Student: The target is a probable Fe(2+)-trafficking protein: MARMVYCIKLNQELEGLDKAPIPGEIGKRVYEQVSKQAWKMFEEHFKMVMNEYRLNLMDPRTDEIFKQQVQQFLFSGTAARPEGFVEPTS

The starting binder is a nanobody: QVQLVESGGGLVQPGGSLRLSCVDSRSISSRYITNWYRQAPGKERELVAALNPLGLTSYADSVKGRFTISRDNAKNTVYLQMRDLKPEDTAVYYCNLRNWFSPGPEPWGQGTQVTVSS

Folding the sequences together gives this model.
């Protein structure tokens, strides 16, 4: 029987991931609040971002872009927000 | 704590080839960026190749076209295939995991010595 989560991206109860897909606190949040379906949508989205911007894994700015894309795509409802960009202090 | 074991180093002549292995005994590396670094005596560590969980790769200009990083998921092993080796490639080679969200110090393995002697 599949583990169910209330998916914050899709606003319904859906099958969750089998384990955190990335390490750290954000990975725990994804495991707890993001469905398998929404995570797959994010994976496809990020592959397009990497291709469009020709991102280089050896450039630490790629890590910053990945972090921003996770937050924007899954948790704020707006994907691909510009980088200088994610300065909300709530 | 991740335990990575590097192997496959050795003494080769210029122009030779070696394949390095990075075995992840804890089976967690598929969720991280796996990096190959090298460090020659008296020099800073140099990132030479990277592989992310999505299967994408990047290389330093100094090794591009000569080095290939790959992963065998069934064996939890990341490889670094090195071709056309040069004396400048002489170094201890390390694999290491990189967490996108926690940039703190990463534990180093023992490394594997590659020596390219003329």
């Amino acid at each position: 029987m599949a583990r169910m989560v209330y998916c914050i991206k899709l606003n319904q109860e859906l099958e969750g991931l089998d384990k955190a897909p990335i390490p750290g606190e954000i990975g725990k949040r994804v495991y707890e609040q993001v469905s398998k379906q929404a995570w797959k949508m994010f994976e496809e989205h990020f592959k397009m971002v990497m291709n469009e911007y020709r991102l280089n894994l050896m450039d630490p700015r790629t890590d910053e872009i990945f972090k921003q894309q996770v937050q924007q795509f899954l948790f704020s409802g707006t994907a691909a927000r510009p980088e200088g960009f994610v300065e909300p202090t709530s | 704590q991740v335990q990575l074991v590097e192997s496959g180093g050795g003494l080769v002549q210029p122009g030779g080839s070696l394949r390095l292995s990075c075995v992840d005994s804890r089976s967690i590396s598929s969720r991280y960026i796996t990096n190959w670094y090298r460090q020659a005596p008296g020099k800073e560590r140099e990132l030479v190749a990277a592989l992310n969980p999505l299967g994408l790769t990047s290389y330093a200009d100094s090794v591009k076209g000569r080095f290939t990083i790959s992963r065998d998921n069934a064996k939890n092993t990341v490889y670094l295939q090195m071709r056309d080796l040069k004396p400048e490639d002489t170094a201890v080679y390390y694999c290491n995991l990189r967490n996108w969200f926690s940039p703190g110090p990463e534990p180093w393995g023992q490394g594997t010595q590659v020596t390219v002697s003329s």

Where does it sit?

Tutor: On a largely hydrophobic site where target helices carrying F46, K47, D63 and F66 meet two loops, one with P21, I22 and P23, the other with L57 and M58. Numbering is sequential along each chain, without an antibody scheme. All structures and outcomes here are computed rather than measured, so real binding may differ.

Student: Binder N52 in CDR2 rests against target L57. Is binding enhanced by N52D?

Tutor: Yes, it is predicted to be enhanced. D52 keeps that contact, while binder L54 gains a backbone hydrogen bond to target K47 and binder W100 reaches target I22. The similarly sized aspartate may subtly reposition the loops. This becomes the parent, the design that further changes build on.

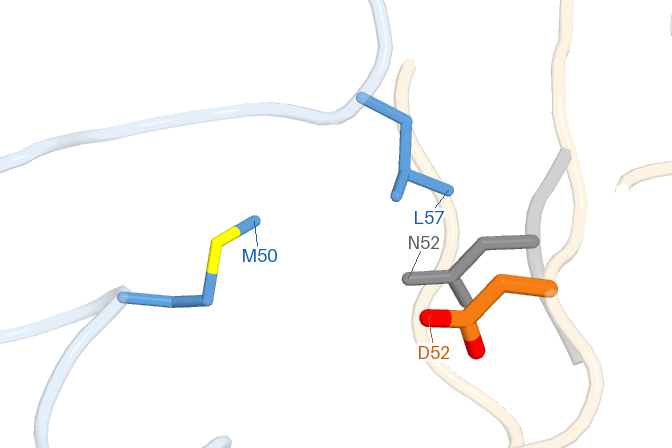
N52D near target M50 and L57, with the old side chain gray, the new one orange and target residues blue. Dashes in these pictures mark polar contacts in a single prediction; the text goes by what most predictions agree on, which may be fewer bonds.

Student: Binder Y32 in CDR1 touches target P23, and A50 in CDR2 touches target L57. Is Y32S+A50S stronger or weaker than the parent?

Tutor: Much weaker, by prediction, with no reliable placement on the target. Losing a ring against proline or putting a hydroxyl beside leucine could each be responsible.

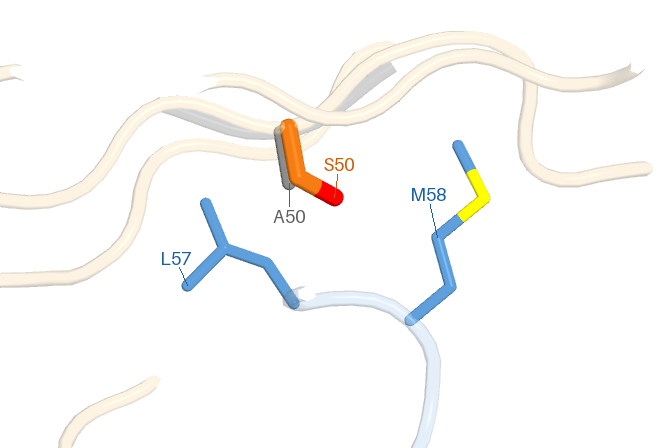
A50S near target L57 and M58.

Student: In CDR2, L56 contacts target F46, K47 and M50, while S58 lies against target N56, L57 and M58 and hydrogen-bonds to L57's backbone. Would ordering L56F+S58H give me a better binder?

Tutor: No, expect a far worse one, with no convincing complex. Either larger ring might crowd the interface.

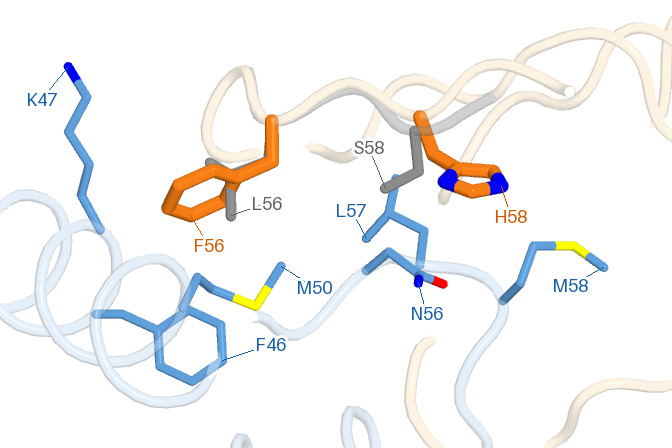
L56F+S58H near target F46, K47, M50, N56, L57 and M58.

Student: Binder L51 in CDR2 only grazes target L57. Tighter or looser after L51D?

Tutor: Neither, really, as modelled. D51 is equally peripheral, which probably explains the tolerance. Binder L56 picks up target L57, but the parent stays.

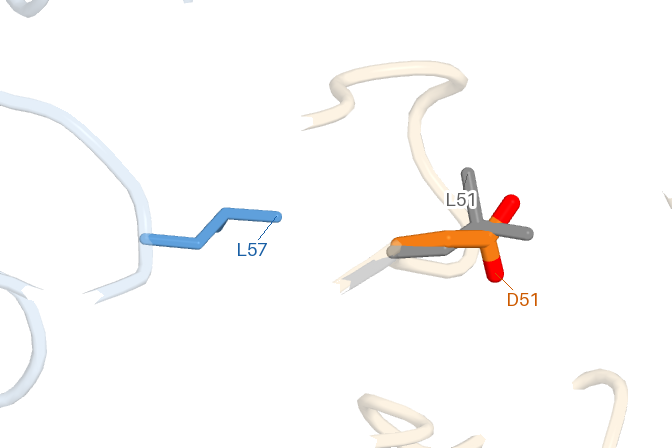
L51D beside target L57.

Student: Binder N99 in CDR3 leans on target P23. Does N99Y make the binder weaker?

Tutor: Yes, far weaker in the prediction. Y99 still meets P23, but binder L56 loses target F46 and binder W100 loses target D63. Asparagine may support a loop shape that tyrosine disturbs.

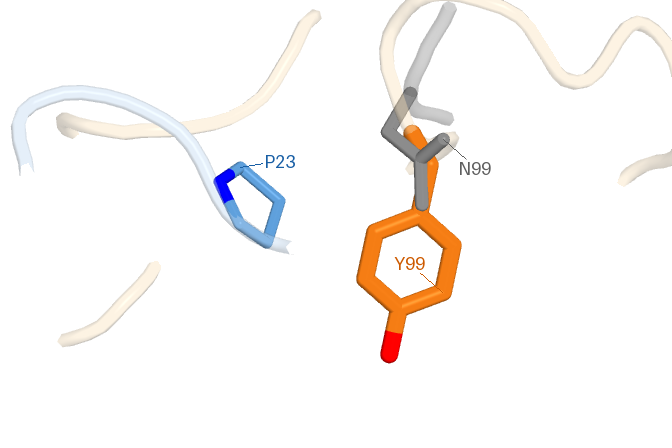
N99Y beside target P23.

Student: Would you expect N99V, at that same contact with target P23, to help engagement?

Tutor: No, it should greatly hinder it. V99 hardly reaches P23, although binder W100 gains target F46 and binder F101 gains target D63. Valine is small, so asparagine's shape or polarity may matter more than size alone.

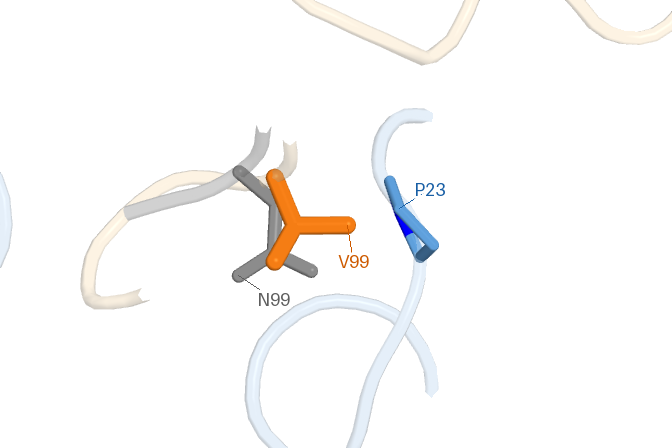
N99V beside target P23.

Student: Binder L54 in CDR2 touches target E43, F46 and F66, with a backbone hydrogen bond to K47. W100 in CDR3 touches target I22, D63 and F66. Is binding enhanced by L54W+W100V?

Tutor: No, predicted binding is sharply diminished, and the nanobody's position becomes uncertain. Crowding at 54 and lost aromatic surface at 100 are both plausible, and this round cannot separate them.

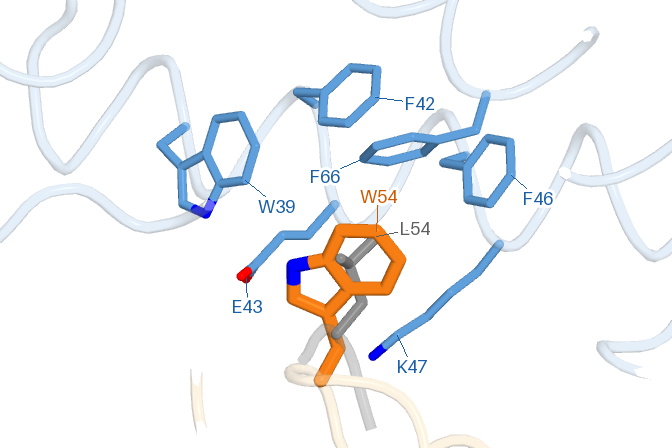
L54W near target W39, F42, E43, F46, K47 and F66.

Student: Is L54K, replacing that leucine against target E43, F46 and F66, stronger or weaker than the parent?

Tutor: Far weaker, as computed, with no dependable binding arrangement. Lysine might have paired with E43, but burying a charge near phenylalanines is probably costly.

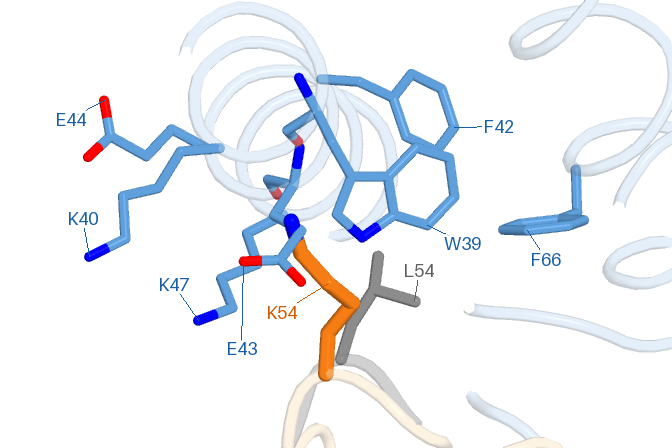
L54K laid onto the parent's pose, near target F42, E43, E44, K47 and F66.

Student: In CDR1, R31 lies along target P21 and I22, and Y32 against target P23. Would ordering R31L+Y32W give me a better binder?

Tutor: No, a much worse one is predicted, without a credible pose. Both replacements are hydrophobic, so greasiness alone seems insufficient for this proline-rich loop, though neither can be blamed individually.

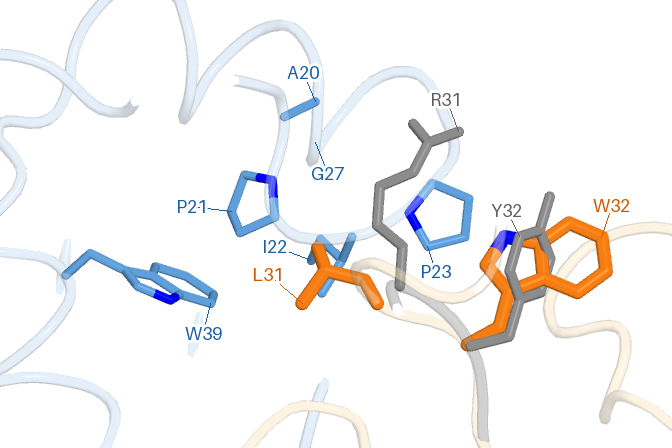
R31L+Y32W laid onto the parent's pose, near target A20, P21, I22 and P23.

Student: Binder L56 covers target F46, K47 and M50, and F101 in CDR3 covers target I22, I26, F66 and K67. Tighter or looser after L56G+F101S?

Tutor: Neither, really, in the prediction, so the parent stays. G56 merely brushes target L57, and S101 target K67. Binder P53 gains target I22, binder W100 trades target D63 for F46 and L57, and binder N99 loses target P23. That repacking may offset the two lost hydrophobic side chains.

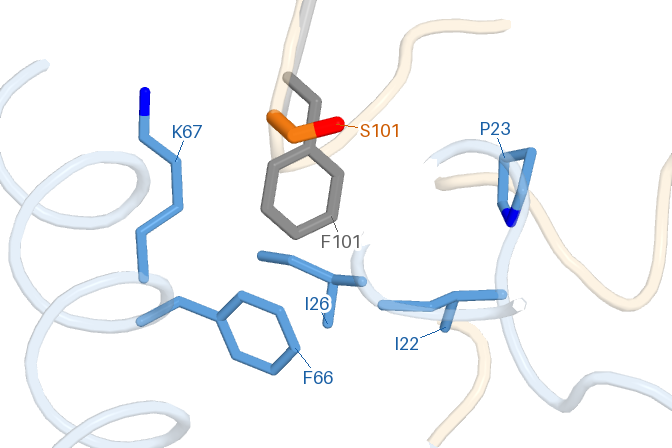
F101S near target I22, P23, I26, F66 and K67.

Student: Does Y32Q, replacing the binder's ring against target P23, weaken binding?

Tutor: Yes, it is predicted to be far weaker, and no trustworthy pose emerges. This single change suggests that tyrosine matters in itself, probably because its flat face stacks on proline better than flexible glutamine can.

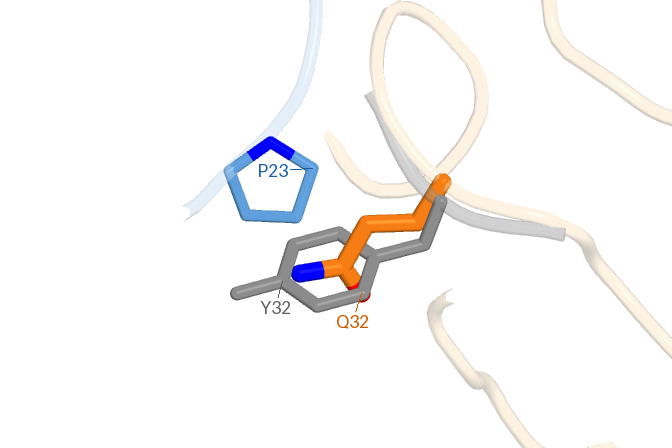
Y32Q laid onto the parent's pose, beside target P23.

Student: Binder R98 in CDR3 forms a salt bridge with target D63 and a hydrogen bond to target L57's backbone. Would you expect R98A to help?

Tutor: No, it should severely hinder engagement, and the binder cannot be placed reliably. Alanine's methyl group can make neither interaction, so a polar anchor is probably lost.

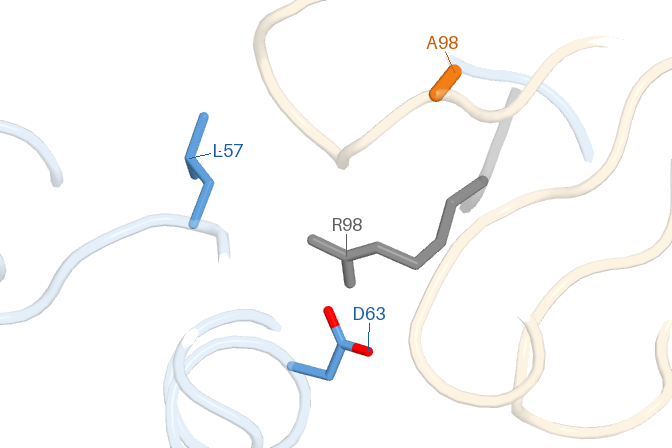
R98A near target L57 and D63.

Student: Binder T57 in CDR2 scarcely reaches target L57. Is binding enhanced by T57L?

Tutor: No, predicted binding is essentially unaltered. The new leucine also stays at the margin, presumably burying little. Binder L56 gains target L57, but the change is not kept.

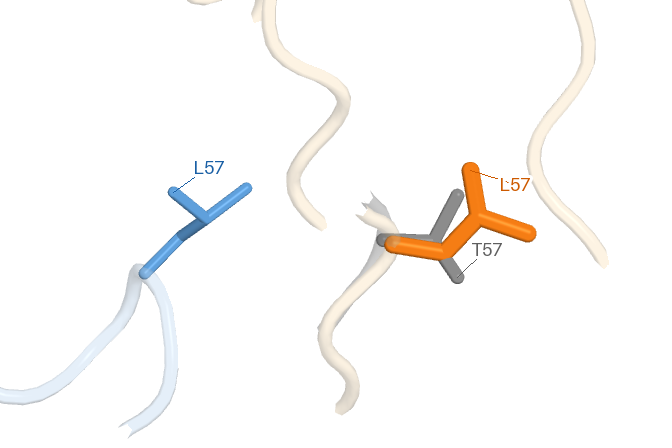
Binder T57L beside target L57.

Student: Is N99W, at the binder's asparagine against target P23, stronger or weaker than the parent?

Tutor: Much weaker, as modelled. W99 retains P23, but binder L56 loses target K47 and binder W100 loses target D63. As with tyrosine and valine, the likely problem is losing asparagine's particular fit in CDR3.

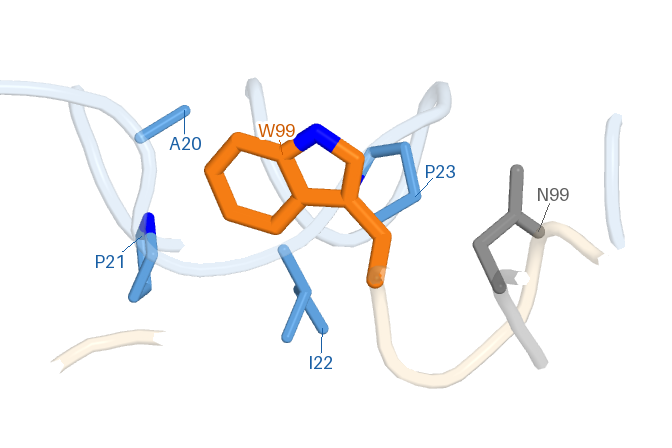
N99W near target A20, P21, I22 and P23.

Student: Binder L54 still contacts target E43, F46 and F66, plus K47 through a backbone hydrogen bond. Would ordering L54S give me a better binder?

Tutor: Yes, a better one is predicted, and it becomes the parent. S54 keeps only the E43 contact, and binder L56 loses target F46, so the contacts don't explain the gain. Perhaps a small polar residue fits here more easily than leucine or lysine.

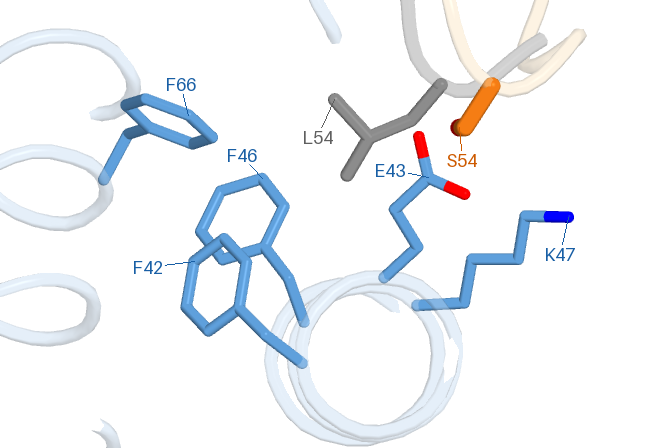
L54S near target F42, E43, F46, K47 and F66.

Student: Binder S58 touches target N56, L57 and M58 and hydrogen-bonds to L57's backbone, while binder F101 now touches target I22, I26 and K67. Tighter or looser after S58G+F101Y?

Tutor: Tighter, by prediction, and both changes join the parent. G58 only skims those three neighbours and lacks the hydrogen bond. Y101 contacts target I26, F66 and K67, and binder L56 regains target F46. Glycine may let CDR2 settle, or tyrosine may sit better against the helices, but neither earns the credit alone.

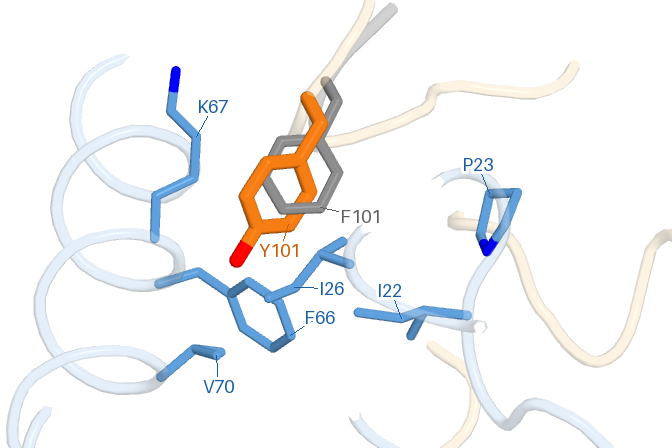
F101Y near target I22, P23, I26, F66, K67 and V70.

Student: Binder W100 rests on target I22, D63 and F66. Does W100D make the binder weaker?

Tutor: Yes, it is expected to be far weaker, with no well-defined complex. Aspartate removes a broad hydrophobic surface and probably repels D63.

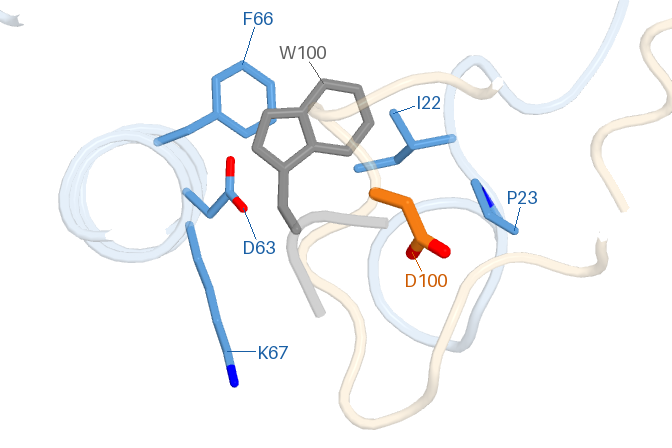
W100D near target I22, P23, D63, F66 and K67.

Student: Binder R31 touches target P21 and I22. Binder S54 touches target E43 and, in this parent, has the backbone hydrogen bond to K47 again. Would you expect R31K+S54N to help?

Tutor: No, it should hinder engagement badly, leaving the pose in doubt. Lysine keeps the charge but lacks arginine's flat end, and asparagine is bulkier than serine. Either could be the cause.

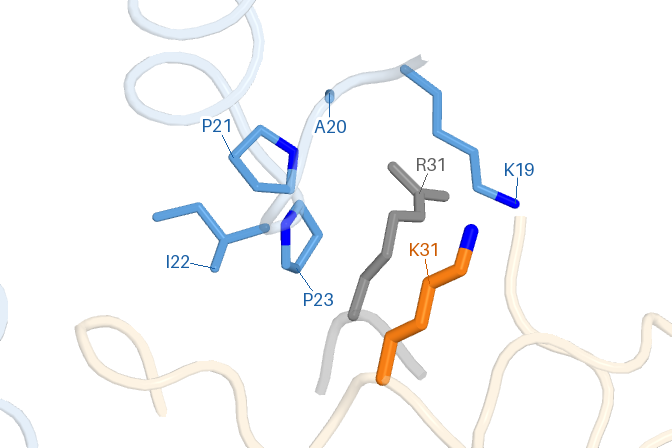
R31K near target K19, A20, P21, I22 and P23.

Student: Which design comes out best overall?

Tutor: N52D+L54S+S58G+F101Y, which has a confidently modelled interface and is predicted to bind far better than the start: QVQLVESGGGLVQPGGSLRLSCVDSRSISSRYITNWYRQAPGKERELVAALDPSGLTGYADSVKGRFTISRDNAKNTVYLQMRDLKPEDTAVYYCNLRNWYSPGPEPWGQGTQVTVSS

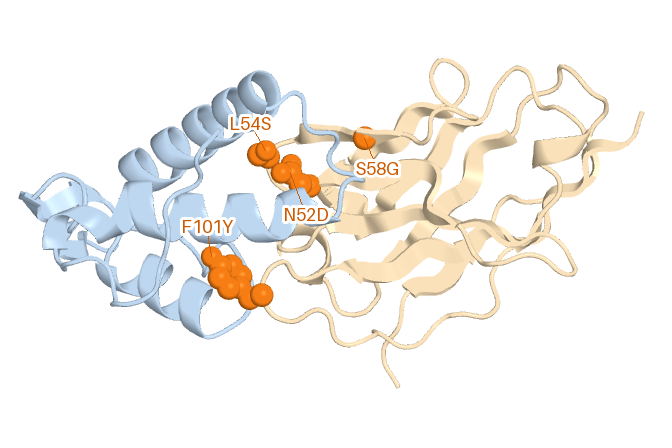
The whole final complex, with the target pale blue, the binder pale orange and side chains that differ from the start as orange spheres.

Student: So what does this target want from a binder?

Tutor: The predictions favor aromatic packing around a polar anchor. Single changes make the clearest case for binder Y32 and N99 against target P23, binder W100 against target I22 and F66, and binder R98 linking target D63 to the backbone of L57. Binder R31 and A50 also contact the target's loops, but their roles are less certain because they only change in pairs.

In CDR2, the predictions favor aspartate at 52 and a small serine at 54, with G58 favored jointly with Y101 in CDR3. Binder positions 51 and 57 appear tolerant, and 56 and 101 can shrink together at little predicted cost in the N52D parent. The things to avoid are lysine at 54, hydrophobic replacements at 99, rings at 56 and 58 together, and giving up Y32, R98 or W100.